# A minibinder and its interface with a putative phage metallopeptidase

The target is the putative phage metallopeptidase domain-containing protein of Porcincola intestinalis, or possibly one domain of it.

Target sequence: MSKEPERAYLSDEFSKMGKEIIDGHADLQFITELGLTIGFLTSNKLKKHDGMAVFADCRKVSEFYKQEFVPFDFLITVYQNTCEFAHFTEKEYRILLYHELLHVGAKQNEKTGEVSMFVRPHDVQEFRTIIDQFGIDWATKGIRPSDSVHAGKFVGELYDEGEDTEEKTGEEDQIQA

Starting binder: MPKMTRAQVLVAVYVLVQEPPDEGRLTEAQAAEVFDEALRFHRDRGGDVTPDEVVDRAARFLERVLARN

In silico complex, binder last:
Amino acid sequence: MSKEPERAYLSDEFSKMGKEIIDGHADLQFITELGLTIGFLTSNKLKKHDGMAVFADCRKVSEFYKQEFVPFDFLITVYQNTCEFAHFTEKEYRILLYHELLHVGAKQNEKTGEVSMFVRPHDVQEFRTIIDQFGIDWATKGIRPSDSVHAGKFVGELYDEGEDTEEKTGEEDQIQA
Amino acid sequence: MPKMTRAQVLVAVYVLVQEPPDEGRLTEAQAAEVFDEALRFHRDRGGDVTPDEVVDRAARFLERVLARN
């Protein structure tokens, strides 16, 4: 018996909410300033990662699809059945969309003005008990990746100067929720 | 009832071609075939299609493309 196809559709409601969030957060203003376009989808898929339900994700659209077919730089998908089962409120939907919008990354080349785009990783992945006892900065001694962007010694290689090589496989984008 | 836009068609198809069923793999040329079929279906109906009809059409065509490999 054939598996049911994923049904993912543009959402006017999430698009409107996403725009409000972008306009309301200073750390997202670059999206508008650089003219980045984001499609907001709902999906009927029950997506899991490491046995855990995924509520949403953020994907960068590769150049091939963007030039010919897909009119967005990024797609944010909300797995609406999962959110509804967890009884998401409007506040929780807004937190979720803000989280996914924080994955939107861009860097403008100073010389050419060219914009390169990437999916930002989370700032930290850590056990709750470590965060509760020692905070998020225990290993970096208070130096966060964003604080050391110019230095590059802590995080420069994290963003890999090979933006050309980060036609990241969809797996990395799909793993991040 | 508003007609389905081209952008809605393209996004629905994009999701399908990114994670083909049964771990199938598409070349970019094969993915383009699926997009073209969905766009043709949409155009032939003057945009008077439902999102589910577009997904069903694209999914069936995708299965045929994968079966040729």

All structures and binding effects here are predicted by computation; none is measured in a laboratory.

## The binder's three helices

On helix 1, binder L16 rests against target P5, and V17 grazes target Y65. Is the L16Y, V17L variant predicted to weaken or strengthen association with the target?

Result: It greatly weakens predicted association. Y16 meets target K3 and P5, hydrogen-bonding to the K3 backbone, while L17 has no steady contact. Binder A12 and D52 lose interactions with target Y9, suggesting that the new contacts come at the expense of more useful ones.

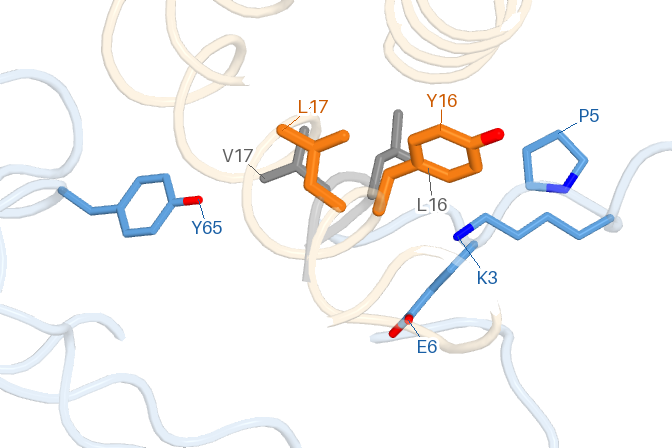
L16Y and V17L near target K3, P5, E6 and Y65, with old side chains gray, new ones orange and target residues blue. These views use one predicted model apiece and draw its polar contacts as dashes; some don't hold up in repeat predictions, and the text doesn't count them.

Binder A31, on helix 2, touches target Y65, and P51, on helix 3, touches target Y9. Does the A31S, P51D variant gain or lose predicted affinity against the running best, still the starting design?

Result: Neither; predicted affinity is about the same. Both contacts persist, and S31 adds a hydrogen bond to target Y65. Binder A12 and V55 slip off target Y9, perhaps offsetting it. Neither replacement is kept.

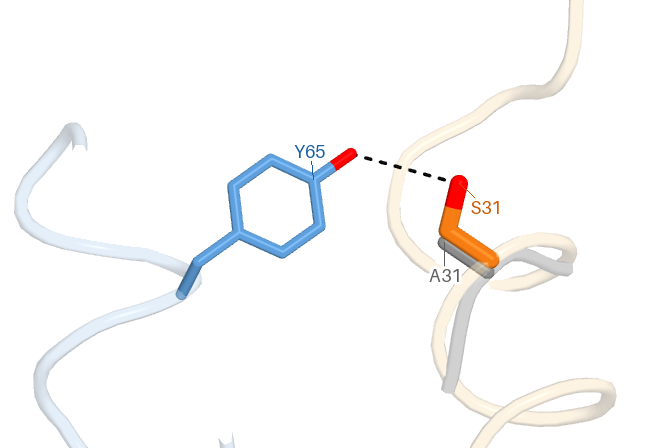
A31S beside target Y65.

Binder V15 lies against target E6 and A8, and F35 against target Y65, F69 and V70. Is V15A with F35Y expected to increase affinity?

Result: No; little change is expected, and the starting design stays. A15 loses target A8 and Y35 loses target V70, but binder L10 and P21 pick up contacts, which may compensate.

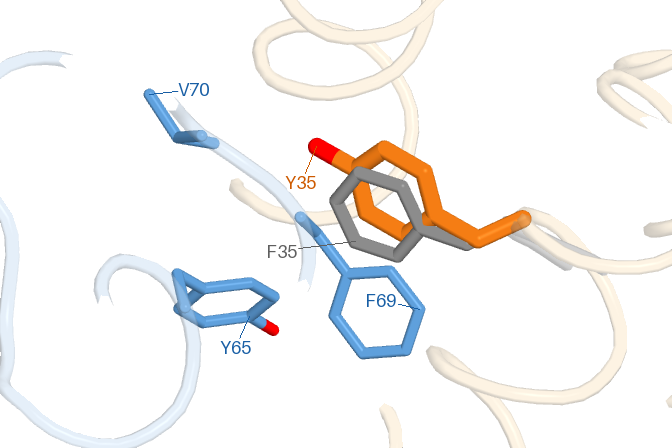
F35Y with target Y65, F69 and V70.

## Binder positions 18 and 36

Binder Q18 only brushes target Y65, as D36 does target F69. Does Q18L with D36N weaken or strengthen the modelled association?

Result: It strengthens the modelled association, and this variant becomes the running best. L18 settles against target R59, probably using the nonpolar stretch of the arginine side chain. N36 remains peripheral, though removing a negative charge near target E68 could also help.

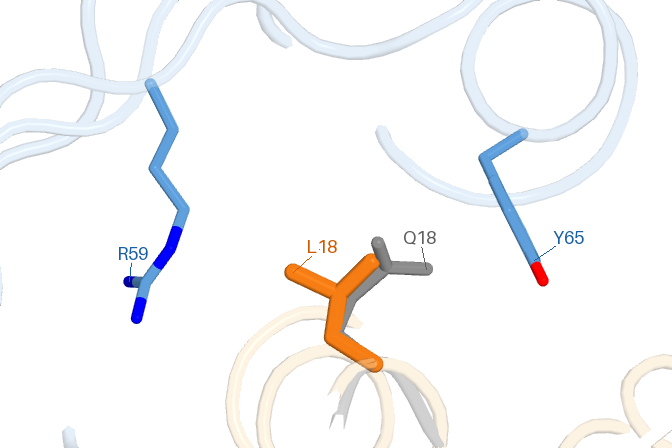
Q18L with target R59 and Y65.

With binder L18 on target R59 and N36 at the edge of target F69, does L18F with N36Y gain or lose predicted affinity?

Result: It loses predicted affinity. Y36 contacts target F69 and hydrogen-bonds to target E68, but F18 trades target R59 for D173, and binder E19 loses its salt bridge to target K45. An acidic residue may be a poor partner for the phenyl ring, though either replacement could be responsible.

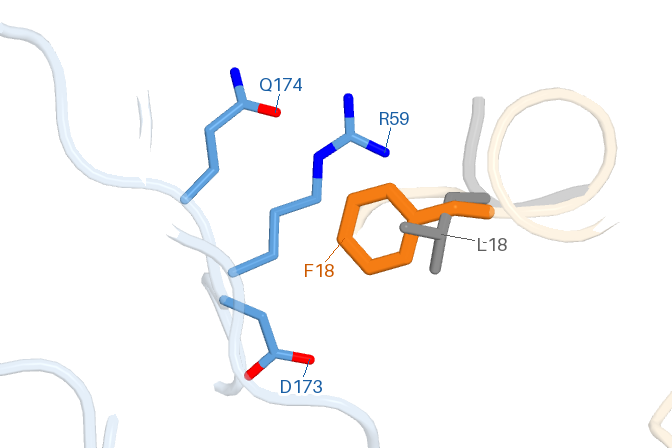
L18F among target R59, D173 and Q174.

## Facing the target's N-terminal stretch

Binder A7 lies just within reach of target L10 and P71, and binder L16 now only skims target P5 and E6. Is A7Y with L16Y expected to increase affinity?

Result: No; a large decrease is expected, and the binder cannot be placed with confidence. Both variants containing L16Y fare badly, hinting that tyrosine is too bulky there, although it is never tested alone.

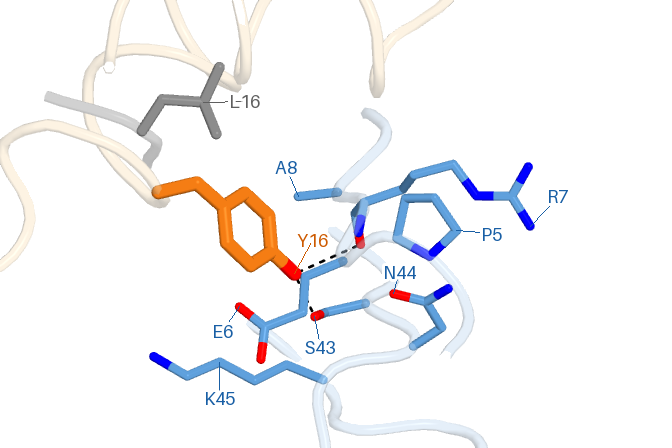
L16Y near target P5, E6, R7, A8 and K45.

Binder A12 touches target Y9. Binder D52 hydrogen-bonds to that same tyrosine and forms a salt bridge with target R7. Is A12I with D52I predicted to weaken or strengthen association?

Result: It sharply weakens predicted association. The binder shifts, placing I12 on target A8 and I52 on target P5 and R7, while binder L18 leaves target R59. Isoleucine can supply neither of the aspartate's polar interactions, and its branched shape may also crowd position 12.

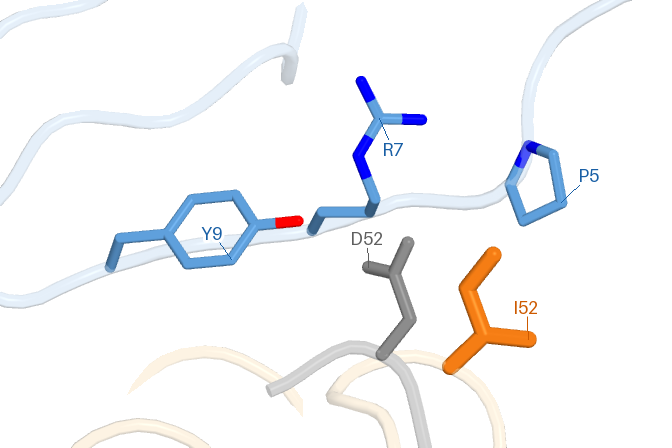
D52I with target P5, R7 and Y9.

## The target's aromatic patch

Binder L10 rests on target F69, and binder A31 on target Y65. Does the L10F, A31V variant gain or lose computed affinity against the running best?

Result: It loses a great deal of computed affinity. F10 keeps its partner and V31 adds target F64, but binder A12 and V55 lose target Y9. The larger side chains may wedge the surfaces apart. The same Y9 losses accompany the neutral A31S, P51D variant, however, so they cannot be the whole explanation.

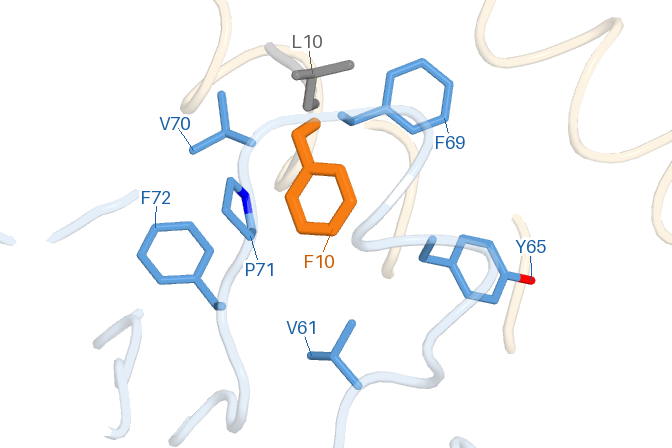
L10F near target Y65, F69, V70 and P71.

On helix 2, binder E28 lies along target F64, while F35 spans target Y65, F69 and V70. Is E28Q with F35L expected to increase affinity?

Result: No; a decrease is expected. Q28 stays on target F64, and L35 retains target Y65 and F69. The binder moves, however, drawing A12 and V15 away from target Y9, E6 and A8. That displacement may be the cost, but it cannot be assigned to either replacement.

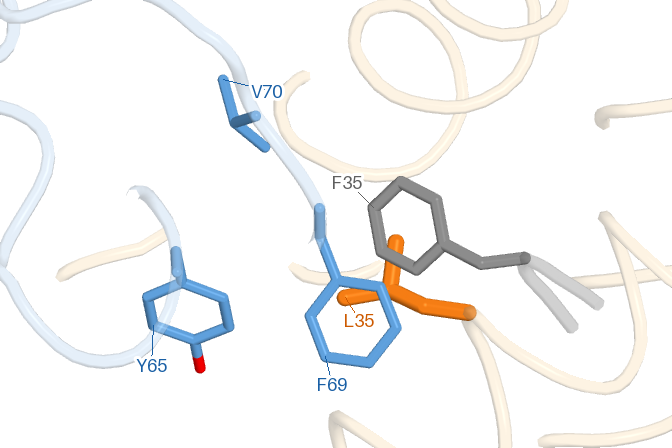
F35L beside target Y65, F69 and V70.

Binder Y14 nestles among target V61, Y65, V70 and L75, whereas E63, on helix 3, hardly reaches target S2. Does Y14N with E63L weaken or strengthen predicted association?

Result: It weakens predicted association severely, leaving no reliable binding arrangement. Y14N is the likelier cause, since a small polar amide would leave this hydrophobic pocket poorly filled.

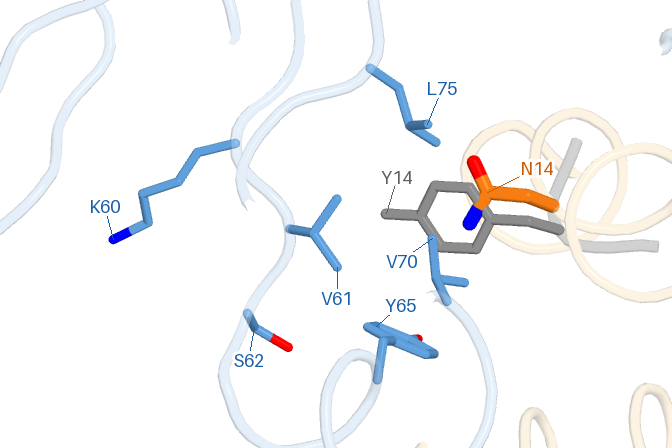
Y14N amid target V61, Y65, V70 and L75.

## Along helix 1 and across to helix 2

Binder A7 makes only glancing contact with target L10 and P71, and binder P21 has no steady partner. Does the A7K, P21A variant gain or lose predicted affinity?

Result: It gains predicted affinity and becomes the running best. K7 reaches across target L10, P71 and F72, plausibly burying its hydrocarbon chain while leaving its charge in water. A21 just brushes target Y65, though exchanging proline could also alter the local backbone. Binder E19 loses both its salt bridge to target K45 and an unfavorable approach to target E6.

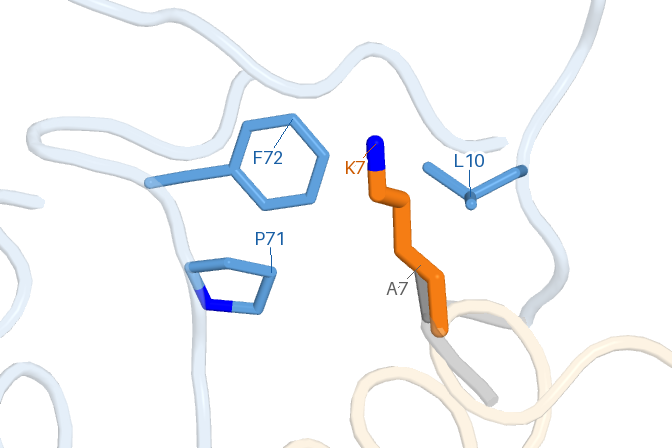
A7K with target L10, P71 and F72.

Binder V17 now sits against target Y65, and F35 still covers target Y65, F69 and V70. Is V17L with F35L expected to increase affinity?

Result: Yes, an increase is expected, making this the running best. L17 only grazes target Y65, L35 lets go of target V70, and binder Y14 loses target V61, while binder N36 closes onto target F69. These contacts do not readily explain the gain. Both replacements appear earlier in losing variants, so their effects probably depend on the residues around them.

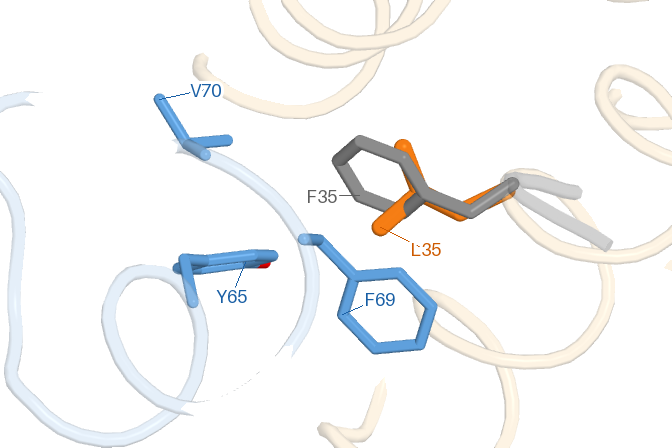
F35L facing target Y65, F69 and V70.

Binder R6 is in marginal contact with target E68, and Y14 lies against target Y65, V70 and L75. Does R6Y with Y14F weaken or strengthen the computed association?

Result: It weakens the computed association. F14 keeps all three partners, and Y6 finds no steady one. The missing hydroxyl at 14 or the lost positive charge near target E68 might matter, but the contacts do not settle it.

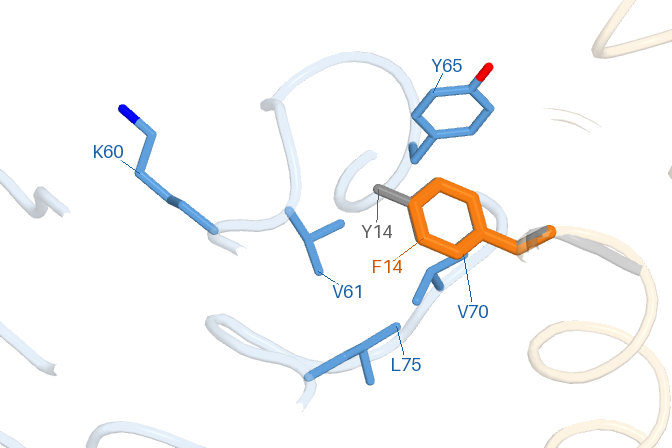
Y14F with target K60, V61, Y65, V70 and L75.

Binder L10 leans on target F69, and binder D22 scarcely touches target E172. Does L10V with D22K gain or lose predicted affinity?

Result: Neither; predicted affinity is roughly conserved, and the running best stands. V10 still reaches target F69, joined by binder L39, so a smaller hydrophobic residue seems adequate. K22 makes no lasting contact despite the opposite charge nearby.

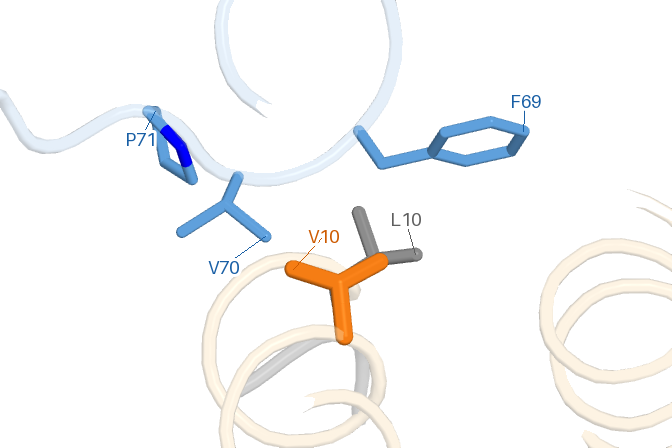
L10V near target F69, V70 and P71.

Binder L17 lightly touches target Y65, and E28 rests on target F64. Is L17F with E28A expected to increase affinity?

Result: No; a large decrease is expected. Yet F17 presses against target Y65, A28 retains target F64, and binder Y14 regains target V61. The contacts leave the loss unexplained.

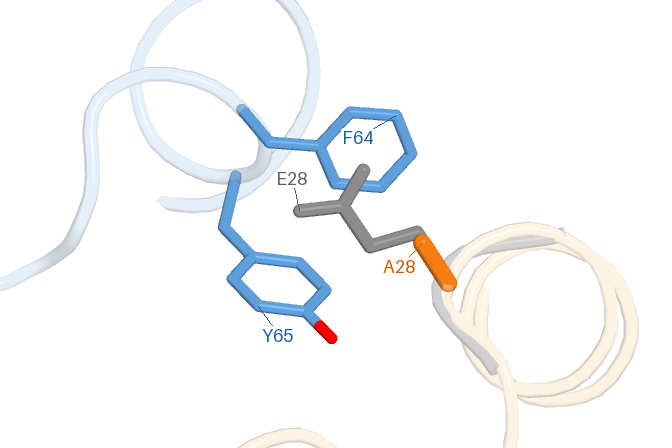
E28A beside target F64 and Y65.

## The middle of helix 1 and its neighbors

Binder V15 fits against target E6 and A8, while D22 remains at the fringe of target E172. Is V15K with D22K predicted to weaken or strengthen association?

Result: It greatly weakens predicted association, and no trustworthy complex emerges. Because D22K is tolerated alongside L10V, suspicion falls on V15K, which probably forces a long, charged side chain into a snug site.

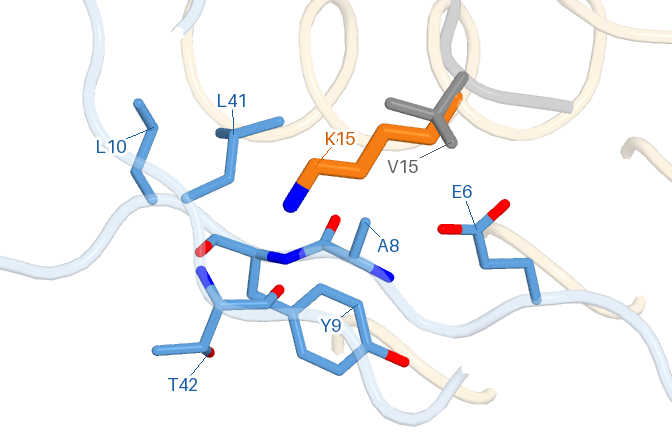
V15K laid onto the earlier design's pose, near target E6, A8, L10 and L41.

Binder A12 abuts target Y9, and Y14 contacts target Y65, V70 and L75. Does the A12W, Y14V variant gain or lose modelled affinity?

Result: It loses modelled affinity by a wide margin. W12 covers target Y9 and L10, and V14 swaps target L75 for F69. The binder shifts, and K7 loses all its partners. Adding bulk at 12 while removing it at 14 may tip the helix out of place.

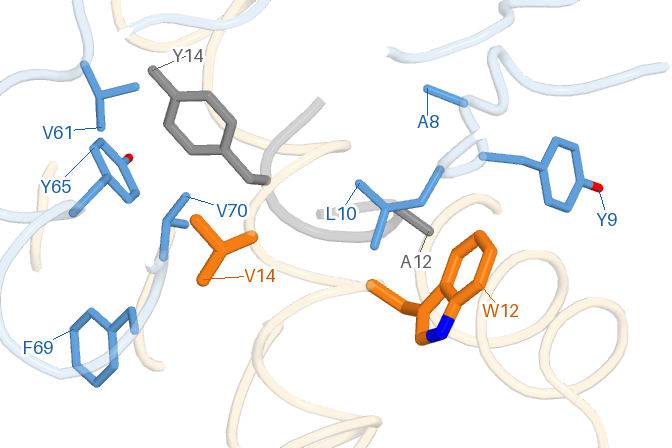
Y14V and A12W near target Y9, L10, Y65, F69 and V70.

Binder L17 borders target Y65, with E28 against target F64. Is L17F with E28I expected to increase affinity?

Result: No; a steep decrease is expected. I28 keeps target F64, but F17 has no steady contact, and the binder moves, pulling A12 and V15 off target Y9, E6 and A8. Both L17F variants also remove E28, so the added ring and the missing glutamate remain equally plausible causes.

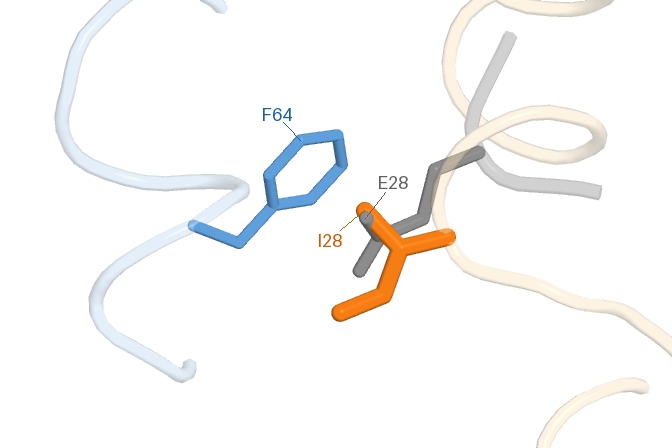
E28I beside target F64.

## What this target wants from a binder

The best design overall carries A7K, V17L, Q18L, P21A, F35L and D36N. It is predicted to bind far better than the starting design, with a confidently modelled interface.

Final binder: MPKMTRKQVLVAVYVLLLEPADEGRLTEAQAAEVLNEALRFHRDRGGDVTPDEVVDRAARFLERVLARN

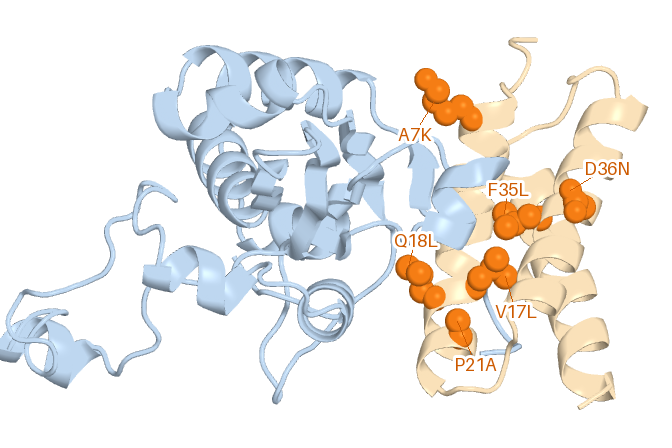
The final complex, with the target pale blue, the binder pale orange and side chains that differ from the start as orange spheres.

The predictions favor a largely hydrophobic face on binder helix 1: tyrosine at 14 against target Y65, V70 and L75, valine at 11 against target L10, L41 and F72, and compact residues at 12 and 15. Lysine at 7 and leucine at 18 extend that face toward target P71 and R59. Around target F64, Y65 and F69, they favor leucine or valine at binder position 10, glutamate at 28, a small residue at 31, and leucine at 35 together with leucine at 17. On helix 3, they favor keeping binder D52 and D56 paired with target R7.

Since every variant changes two residues, individual preferences remain inferences. Still, the predictions argue against bulk at binder positions 12 and 31, aromatic rings at 10 and 16–18, lysine at 15, and shrinking Y14 or replacing D52 with a hydrophobic residue. They favor added contacts that leave the binder seated on both the target's N-terminal stretch and its aromatic patch.